Mutating an antibody Fv against UPF0102 protein CLV25_10525

The target is UPF0102 protein CLV25_10525 from Rikenellaceae: MNELGAKGEELAILYLRTNGFKVLFTNWRYGHKEVDIIAEKNNVLHFVEVKARSQFYLDEPKLAVVRKKQNNIIIAADAFMQQRNDGREASFDIVSIVFYKNHHELEFIENAFEPNF

The starting Fv, numbered sequentially along each chain: VH: DVQLQESGPSLVKPSQTLSLTCSVTGDSITSAYWSWIRKFPGNRLEYMGYVRYSGETKYNPSLKSRISITRDTSKNQYYLDLNSVTTEDTATYYCANLFNNYWGQGTLVTVSA VL: DIVLTQSPATLSVTPGNSVSLSCRASQSDGSLVHWYQQKSHESPRLLIKYADISMSGIPSRFSGSGSGTDFTLSINSVETEDFGMYFCQQGGEGLVTFGGGTKLEIK

Predicted starting complex, target first:
């Protein structure tokens, strides 16, 4: 994970805790698949992807690439829940962070994609 | 040891509402999607829709405004209401939690005068 | 919506031979494909999820492969207990889609 990504995850964790989430795991892995942050709030499991970018590199990825990343998160989340026999509702969220010269902008997108198995 | 079980009438007259209950037993909260699926004579499966634990619903467009899926979290049950049925609605109806791979046994509902 | 087309509709096979069942999606949106077996008077049984991950307890003769729009369920050395209906399933945005099924029957 590069330095920008590490900073983004730190900011995402802080944001989630400040907004009433309990962070359970970070960088949770299932084979080659990874969930950046696993958190809970109000009896819902939140599988959070952190997208950290500089203002200089804001290109939109192709839909197929976005879908493949989302599928990997879904597969890892499925494994997480199965291993723990956890039947709670799952939410798949994005924390988007754009770094500027002297500040950053953070957007939390709850339920950003809906993996209807 | 989670179990899903469908219950309701096995015979419904045309133009009436088909109403089914899925009872969920065991100690697990259901996953994000509580679904209804049906299998027609001829072995075609149709996904009808879901309700999430939060109450959010989504329905197959082919069923339009005829379908309603609701839940009662205090009873750990969810429900299917299908209005204005015809003989084409004769099928085996399943409740399912697809993400966790839980299926009910299925209940045959015949729509006949 | 994505349409899943399964072929062949019926596949007749002598036990001991191997078969491949096809599922083709009308378009690729990166959605996941799963495979079910359904015998008469039973609920669907999940065999393979996410194209190639076998469920616990599923015989090793079942395997899945594919990506994009083309997916395959392979059954090596078919046994008499394997006869029945096979469905592919794909989740899309919000709603689930099933294929029309392949009937596997004794030749």
């Amino acid at each position: 994970m590069n330095e920008l990504g590490a900073k983004g995850e730190e900011l995402a964790i802080l944001y989630l805790r400040t907004n009433g989430f309990k962070v359970l795991f970070t960088n949770w892995r299932y084979g080659h698949k990874e969930v950046d942050i696993i958190a809970e709030k109000n009896n819902v499991l939140h599988f959070v992807e952190v997208k950290a970018r500089s203002q200089f590199y804001l290109d939109e990825p192709k839909l197929a690439v976005v879908r493949k990343k989302q599928n990997n998160i879904i597969i890892a989340a499925d494994a997480f829940m199965q291993q723990r026999n956890d039947g709670r509702e799952a939410s798949f969220d994005i924390v988007s962070i754009v770094f500027y010269k002297n500040h950053h902008e953070l957007e939390f997108i709850e339920n950003a994609f809906e993996p209807n198995f | 040891d989670v179990q899903l079980q469908e219950s309701g009438p096995s015979l419904v007259k045309p133009s009436q509402t088909l109403s089914l209950t899925c009872s969920v037993t065991g100690d697990s909260i259901t996953s994000a999607y509580w679904s209804w699926i049906r299998k027609f004579p001829g072995n075609r499966l149709e996904y009808m829709g879901y309700v999430r634990y939060s109450g959010e619903t989504k329905y197959n467009p082919s069923l339009k405004s005829r379908i309603s899926i609701t839940r009662d979290t205090s009873k750990n049950q969810y429900y299917l209401d299908l209005n204005s049925v015809t003989t084409e609605d004769t099928a085996t109806y399943y409740c399912a939690n697809l993400f966790n791979n839980y299926w009910g046994q299925g209940t045959l509902v015949t729509v006949s005068a | 919506d994505i349409v899943l087309t399964q072929s062949p509709a019926t596949l007749s096979v002598t036990p001991g031979n191997s078969v491949s069942l096809s599922c083709r999606a009308s378009q690729s949106d990166g959605s996941l494909v799963h495979w079910y077996q359904q015998k008469s008077h039973e609920s669907p049984r999940l065999l393979i999820k996410y194209a190639d991950i076998s469920m616990s307890g599923i015989p090793s003769r079942f395997s899945g492969s594919g990506s994009g729009t083309d997916f395959t369920l392979s059954i090596n050395s078919v046994e008499t207990e394997d006869f029945g209906m096979y469905f592919c399933q794909q989740g899309g945005e919000g709603l689930v889609t099933f294929g029309g099924g392949t009937k596997l029957e004794i030749k």

All structures and effects described here are computed predictions, and no binding has been measured.

1. Heavy Thr30 goes to Ala and heavy Tyr33 to Asn. In CDR-H1, the threonine grazes target Gly87, Arg88 and Glu89, and the tyrosine grazes target Glu114 and Pro115. The pair is predicted to be harmless but brings no gain, so it is not kept. Neither new residue holds a steady contact, which suggests that those glancing touches contribute little in this pose.

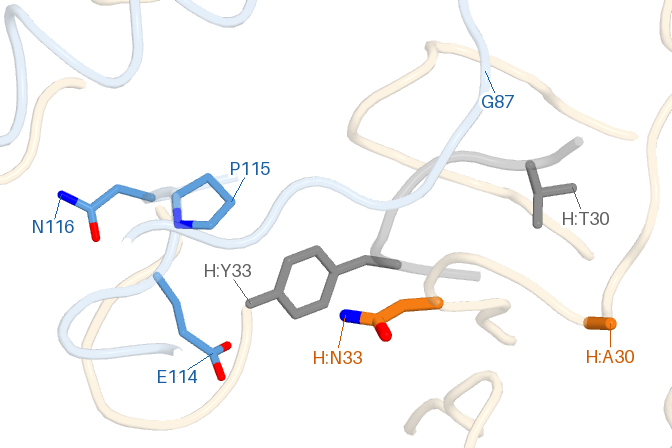
Heavy Thr30 to Ala and Tyr33 to Asn, with old side chains gray, new ones orange, and target Gly87, Glu114, Pro115 and Asn116 blue. Throughout, dashed lines are the polar contacts of just the one model drawn; only those that persist from model to model count as bonds in the text.

2. Light Glu93, a CDR-L3 residue that brushes target Arg67, goes to Ile. This is expected to make little difference, and the starting design stays. The isoleucine packs against target Leu63 while light Leu32 comes off target Asn71, so one contact may simply offset the other.

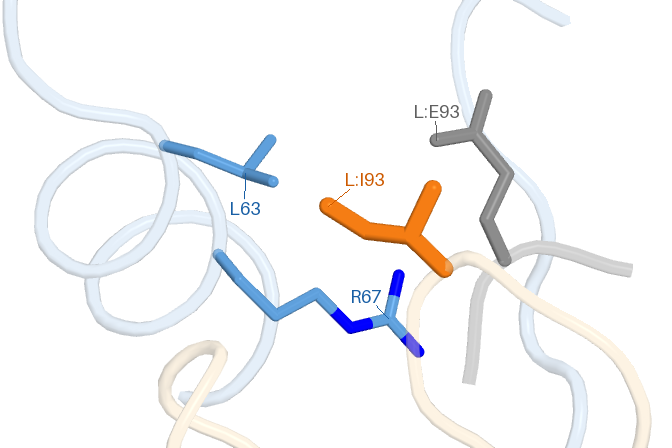
Light Glu93 to Ile near target Leu63 and Arg67, with the old binder laid onto the new pose.

3. Light Leu32 to Arg replaces a CDR-L1 side chain that rests on target Asn71. The mutation is predicted to be harmful and is dropped. The complex has no reliable pose from which to read contacts, though a long, charged side chain may fit poorly where a compact hydrophobic one sat.

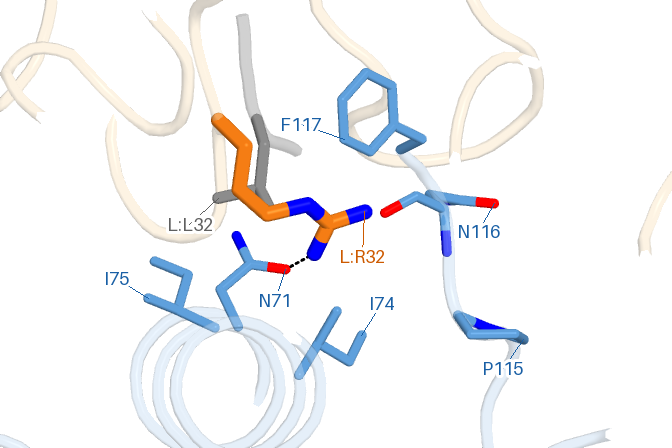
Light Leu32 to Arg, with target Asn71, Ile74, Ile75 and Pro115 to Phe117.

4. Light Ser31, just in reach of target Asn71, goes to Asp. This is expected to hurt, so the serine stays. The aspartate only grazes target Ile75. Light Ile53 gains packing on target Tyr30, but two hydrogen bonds disappear, from the light Gly30 backbone to target Asn71 and from light Tyr50 to target Asp78. Their loss probably outweighs the gain.

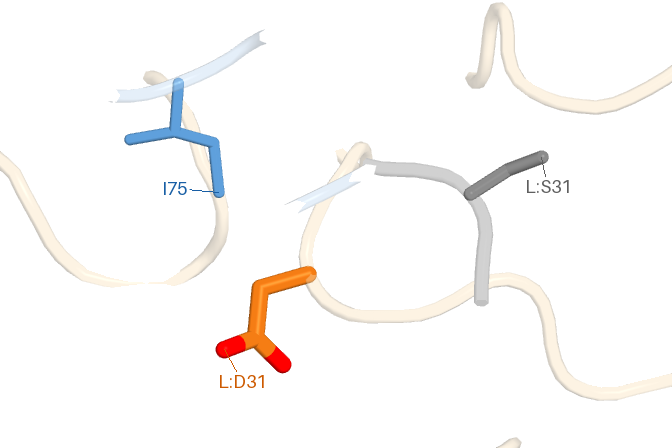
Light Ser31 to Asp near target Ile75, with the old binder laid onto the new pose.

5. Heavy Tyr102 to Phe removes a hydroxyl from a CDR-H3 residue with no lasting target contact. The predicted effect is neutral, and the mutation is not carried forward. Light Val96 now packs against target Phe117, but the new ring itself remains unengaged, so the hydroxyl seems to matter little.

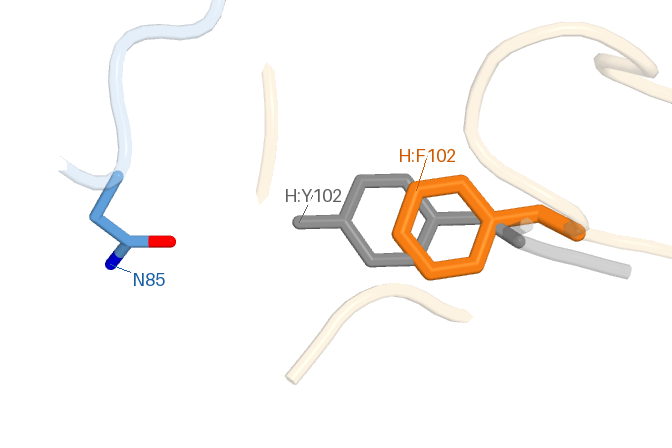
Heavy Tyr102 to Phe, with target Asn85.

6. Light Gly92, which lightly touches target Asn116 from CDR-L3, goes to Ala. The mutation is predicted to be helpful and gives the best design so far. The alanine has no steady contact of its own. Light His34 gains a hydrogen bond to the backbone of target Asn116, while light Gln89 loses one to that of target Phe117. This exchange does not clearly explain the gain; replacing glycine may restrict the loop to a useful shape.

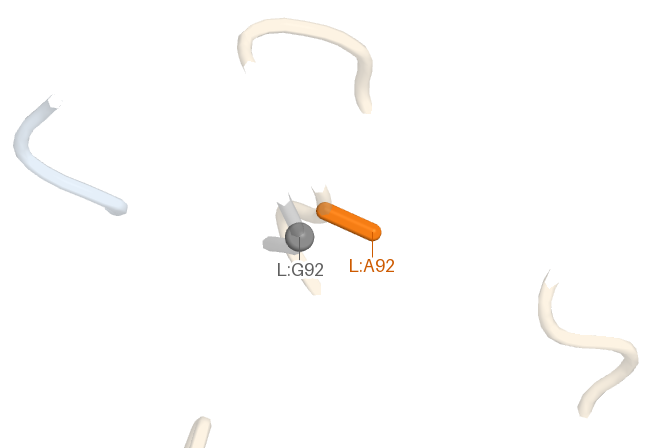
Light Gly92 to Ala, with no target residue close enough to draw.

7. Light Glu93 to Ile is tried again, now beside light Ala92, where the glutamate has no persistent target contact. It is expected to hurt badly and is discarded. The Fv can no longer be placed with confidence. Since the same mutation was harmless beside glycine, the loop may need that flexibility to accommodate a β-branched neighbour.

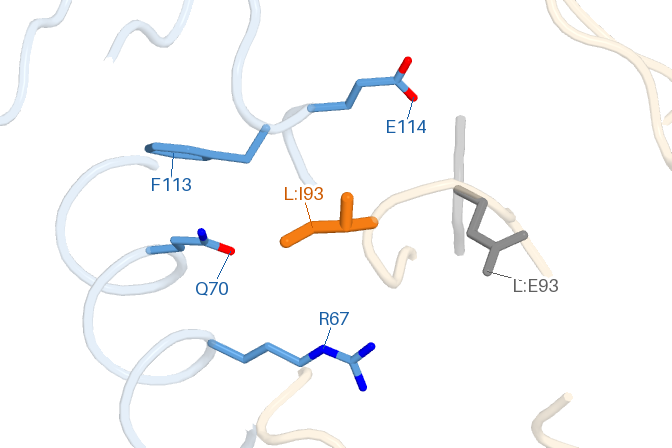
Light Glu93 to Ile, with target Arg67, Gln70, Phe113 and Glu114.

8. This trial combines light Leu32 to Tyr with light Val96 to Ala. The leucine lies against target Asn71, while the CDR-L3 valine has no regular partner. Together they are predicted to be harmful, and neither is kept. The pose shifts, leaving the tyrosine unengaged and the alanine skimming target Phe117. New contacts include a salt bridge from light Asp29 to target Arg67, but heavy Phe99 leaves target Met81 and light Tyr50 leaves target Ile74. Lost hydrophobic packing may be the cost, though it cannot be assigned to either mutation.

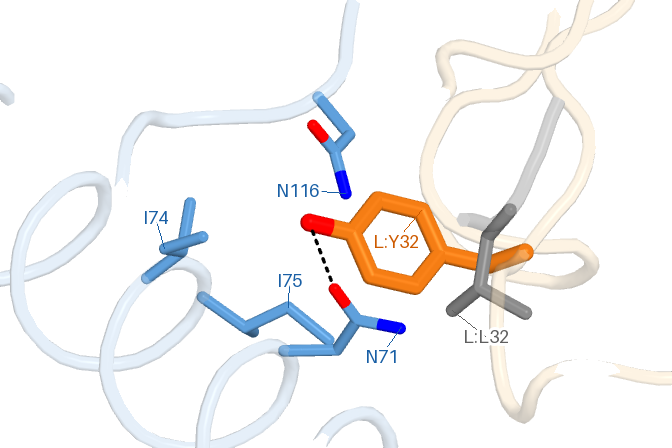
Light Leu32 to Tyr, with target Asn71, Ile74, Ile75 and Asn116.

9. Heavy Phe99 goes to Tyr in CDR-H3, and light Tyr50 to Pro in CDR-L2. The phenylalanine packs against target Asp78, Met81 and Phe117, and its backbone hydrogen-bonds to target Gln82. The tyrosine covers target Ile74, Ile75, Asp78 and Phe117 and hydrogen-bonds to that aspartate. The pair is predicted to be very harmful and is dropped. No dependable pose emerges. Proline removes a well-connected ring, and the added hydroxyl may suit a largely nonpolar site poorly, so either could be responsible.

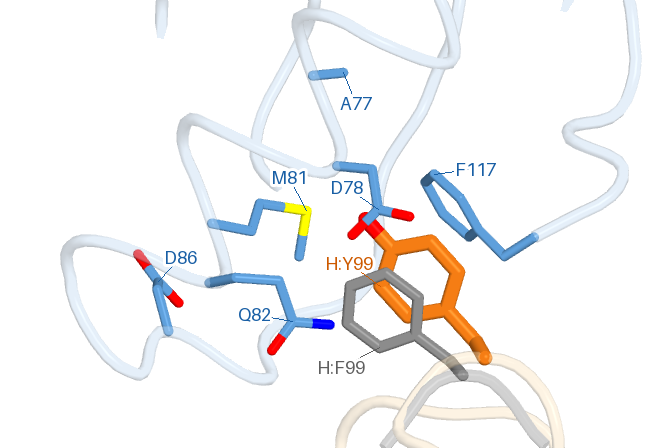
Heavy Phe99 to Tyr, laid onto the earlier pose, with target Asp78, Met81, Gln82 and Phe117.

10. Heavy Ser31 to Asn comes with heavy Arg52 to Lys. The serine brushes target Gly87, and the CDR-H2 arginine packs and forms a salt bridge with target Glu89. These mutations are expected to help, and both enter the best design so far. Lysine keeps both interactions, asparagine settles against target Gly87, and heavy Phe99 adds packing on target Gln82. A closer fit with the charge pair preserved is a plausible reason, but the two contributions cannot be separated.

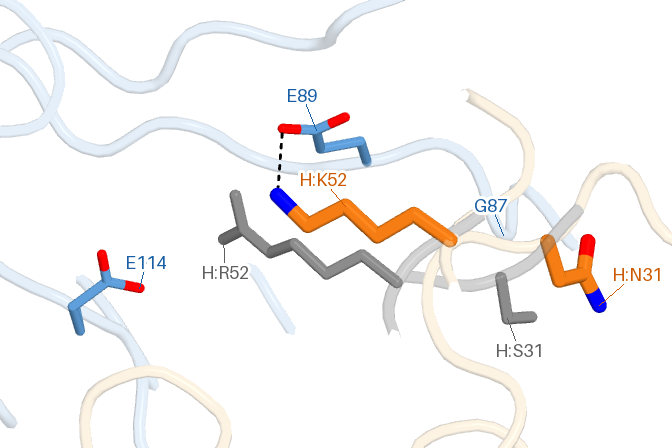
Heavy Ser31 to Asn and Arg52 to Lys, with target Gly87, Glu89 and Glu114.

11. Light Val96, still without a steady target contact, goes to Ala on its own. The mutation is predicted to be strongly harmful, so valine stays. The alanine just reaches target Phe117, which also gains contacts from heavy Leu98 and light Gln89. However, heavy Ala32 loses its backbone hydrogen bond with target Gly87, and heavy Phe99 lets go of target Gln82. The valine probably supports the heavy-chain loops from where the two variable domains meet.

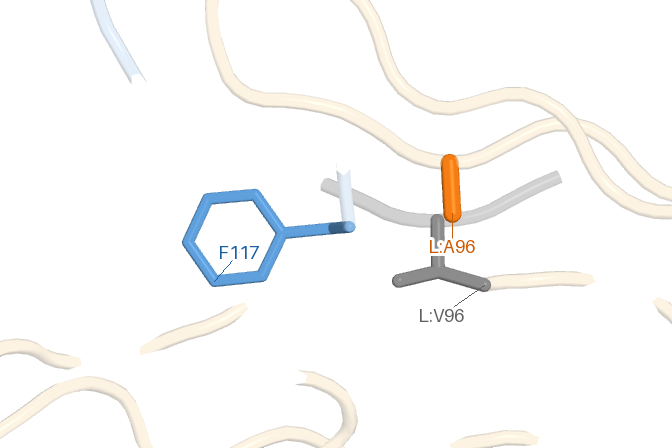
Light Val96 to Ala, with target Phe117.

12. Light Gly91, in marginal contact with target Asn116, goes to Gln. This is predicted to be helpful and joins the best design so far. The glutamine hydrogen-bonds to the backbone of target Pro115 and packs against target Asn116. The pose shifts, bringing heavy Ala32 onto target Arg88 and heavy Tyr33 onto target Glu89 and the Ala90 backbone. Light Asp29 and Gly30 lose backbone hydrogen bonds to target Arg67 and Asn71, and light His34 leaves target Phe117. An amide that reaches the target's C-terminal backbone, together with the new heavy-chain contacts, seems to outweigh those losses.

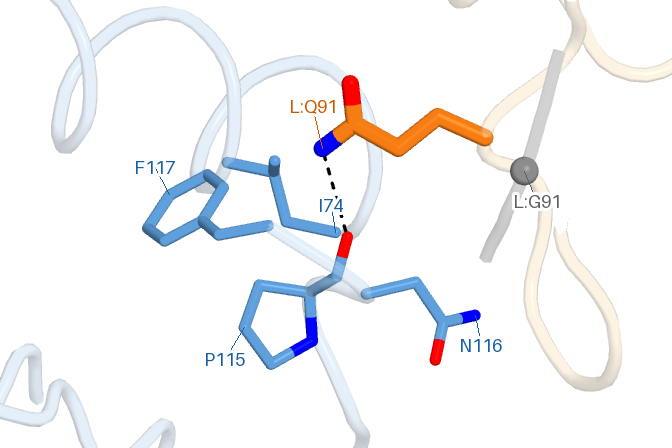
Light Gly91 to Gln near target Ile74, Pro115, Asn116 and Phe117, with the old binder laid onto the new pose.

13. Light Leu32, now nestled against target Asn71, Ile74 and Ile75, goes to Tyr alone. It is expected to hurt a great deal and is not kept. The pose becomes uncertain. As with arginine, the likely difficulty is a side chain too large and polar for this patch of helix.

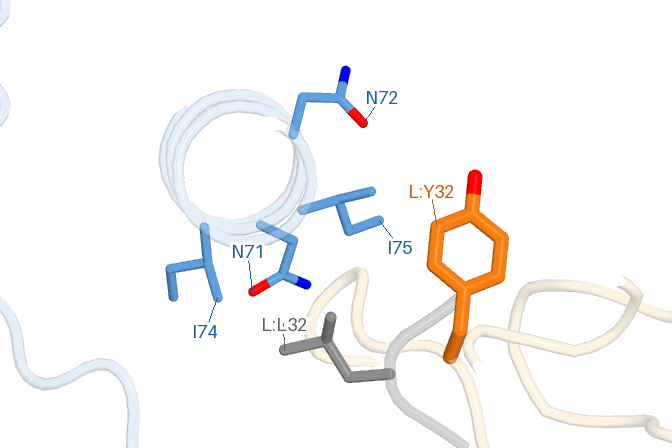
Light Leu32 to Tyr, laid onto the earlier pose, with target Asn71, Asn72, Ile74 and Ile75.

14. Light Leu32 to Tyr is paired with light Glu93 to Ile. The leucine sits on the same helical patch, and the glutamate grazes target Asn116. The combination is predicted to be very harmful, leaving the best design so far unchanged. There is no trustworthy pose to inspect. The tyrosine could account for this alone, and isoleucine does not rescue it.

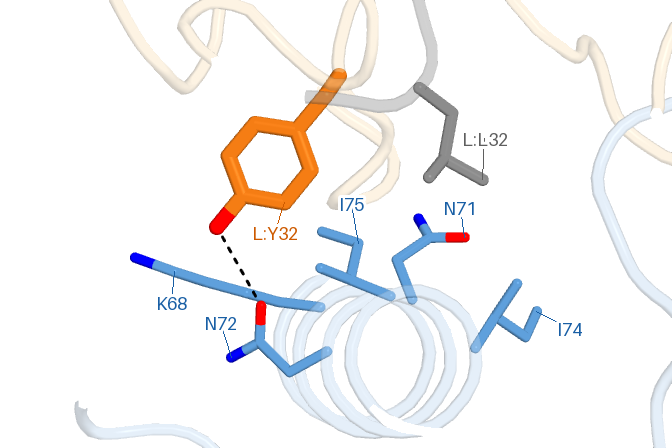
Light Leu32 to Tyr, with target Lys68, Asn71, Asn72, Ile74 and Ile75.

15. Light Ser31 to Asp accompanies light Leu32 to Tyr. The serine skims target Ile75, beside the leucine's contacts with target Asn71, Ile74 and Ile75. The pair is expected to hurt severely and is dropped. The Fv's placement is too uncertain for contacts to explain this, but each mutation has already been unfavorable alone.

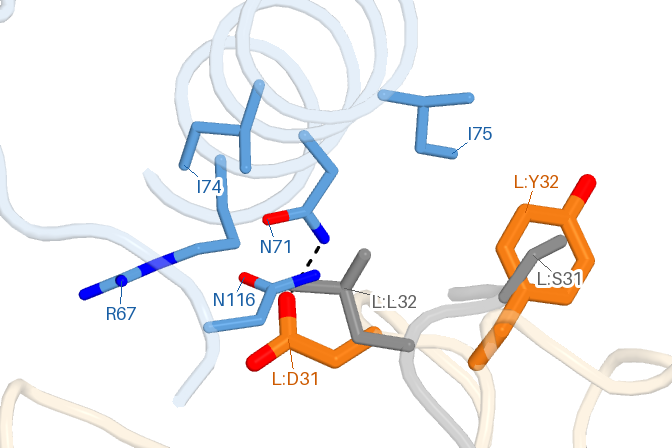
Light Ser31 to Asp and Leu32 to Tyr, with target Arg67, Asn71, Ile74, Ile75 and Asn116.

The best design overall carries heavy Ser31 to Asn, heavy Arg52 to Lys, light Gly91 to Gln and light Gly92 to Ala. It is predicted to be far better than the start, with moderate confidence in its interface.

Its sequence: VH: DVQLQESGPSLVKPSQTLSLTCSVTGDSITNAYWSWIRKFPGNRLEYMGYVKYSGETKYNPSLKSRISITRDTSKNQYYLDLNSVTTEDTATYYCANLFNNYWGQGTLVTVSA VL: DIVLTQSPATLSVTPGNSVSLSCRASQSDGSLVHWYQQKSHESPRLLIKYADISMSGIPSRFSGSGSGTDFTLSINSVETEDFGMYFCQQQAEGLVTFGGGTKLEIK

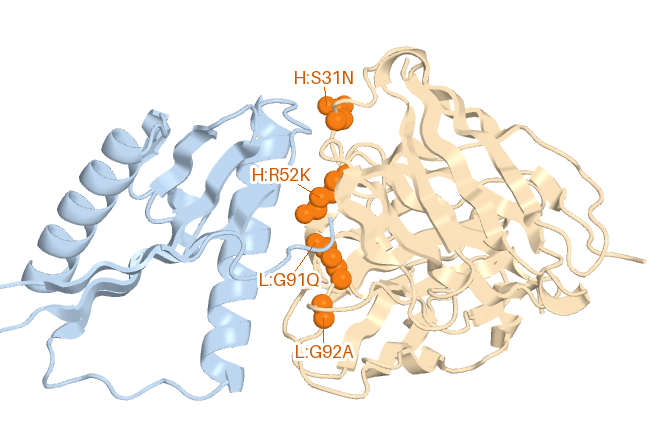
The final complex, with the target pale blue, the binder pale orange and the mutated side chains as orange spheres.

The predictions favor a binder that engages three parts of this target. Along the helix from target Asn71 to Gln82, they favor aromatic rings at heavy 99 and light 50 and a compact hydrophobic leucine at light 32, with light Lys49 pairing with target Asp78. At the loop from target Gly87 to Glu89, they favor lysine at heavy 52 together with asparagine at heavy 31, while heavy Ala32 and Tyr33 supply packing and hydrogen bonds. At the target's C-terminal tail, they favor glutamine at light 91, with alanine beside it at 92.

The changes to avoid are arginine or tyrosine at light 32, aspartate at light 31, isoleucine at light 93 once 92 is alanine, and tyrosine at heavy 99 combined with proline at light 50. Light Val96 is also worth keeping, because shortening it is predicted to weaken the interface even though it has no steady target contact in the final design.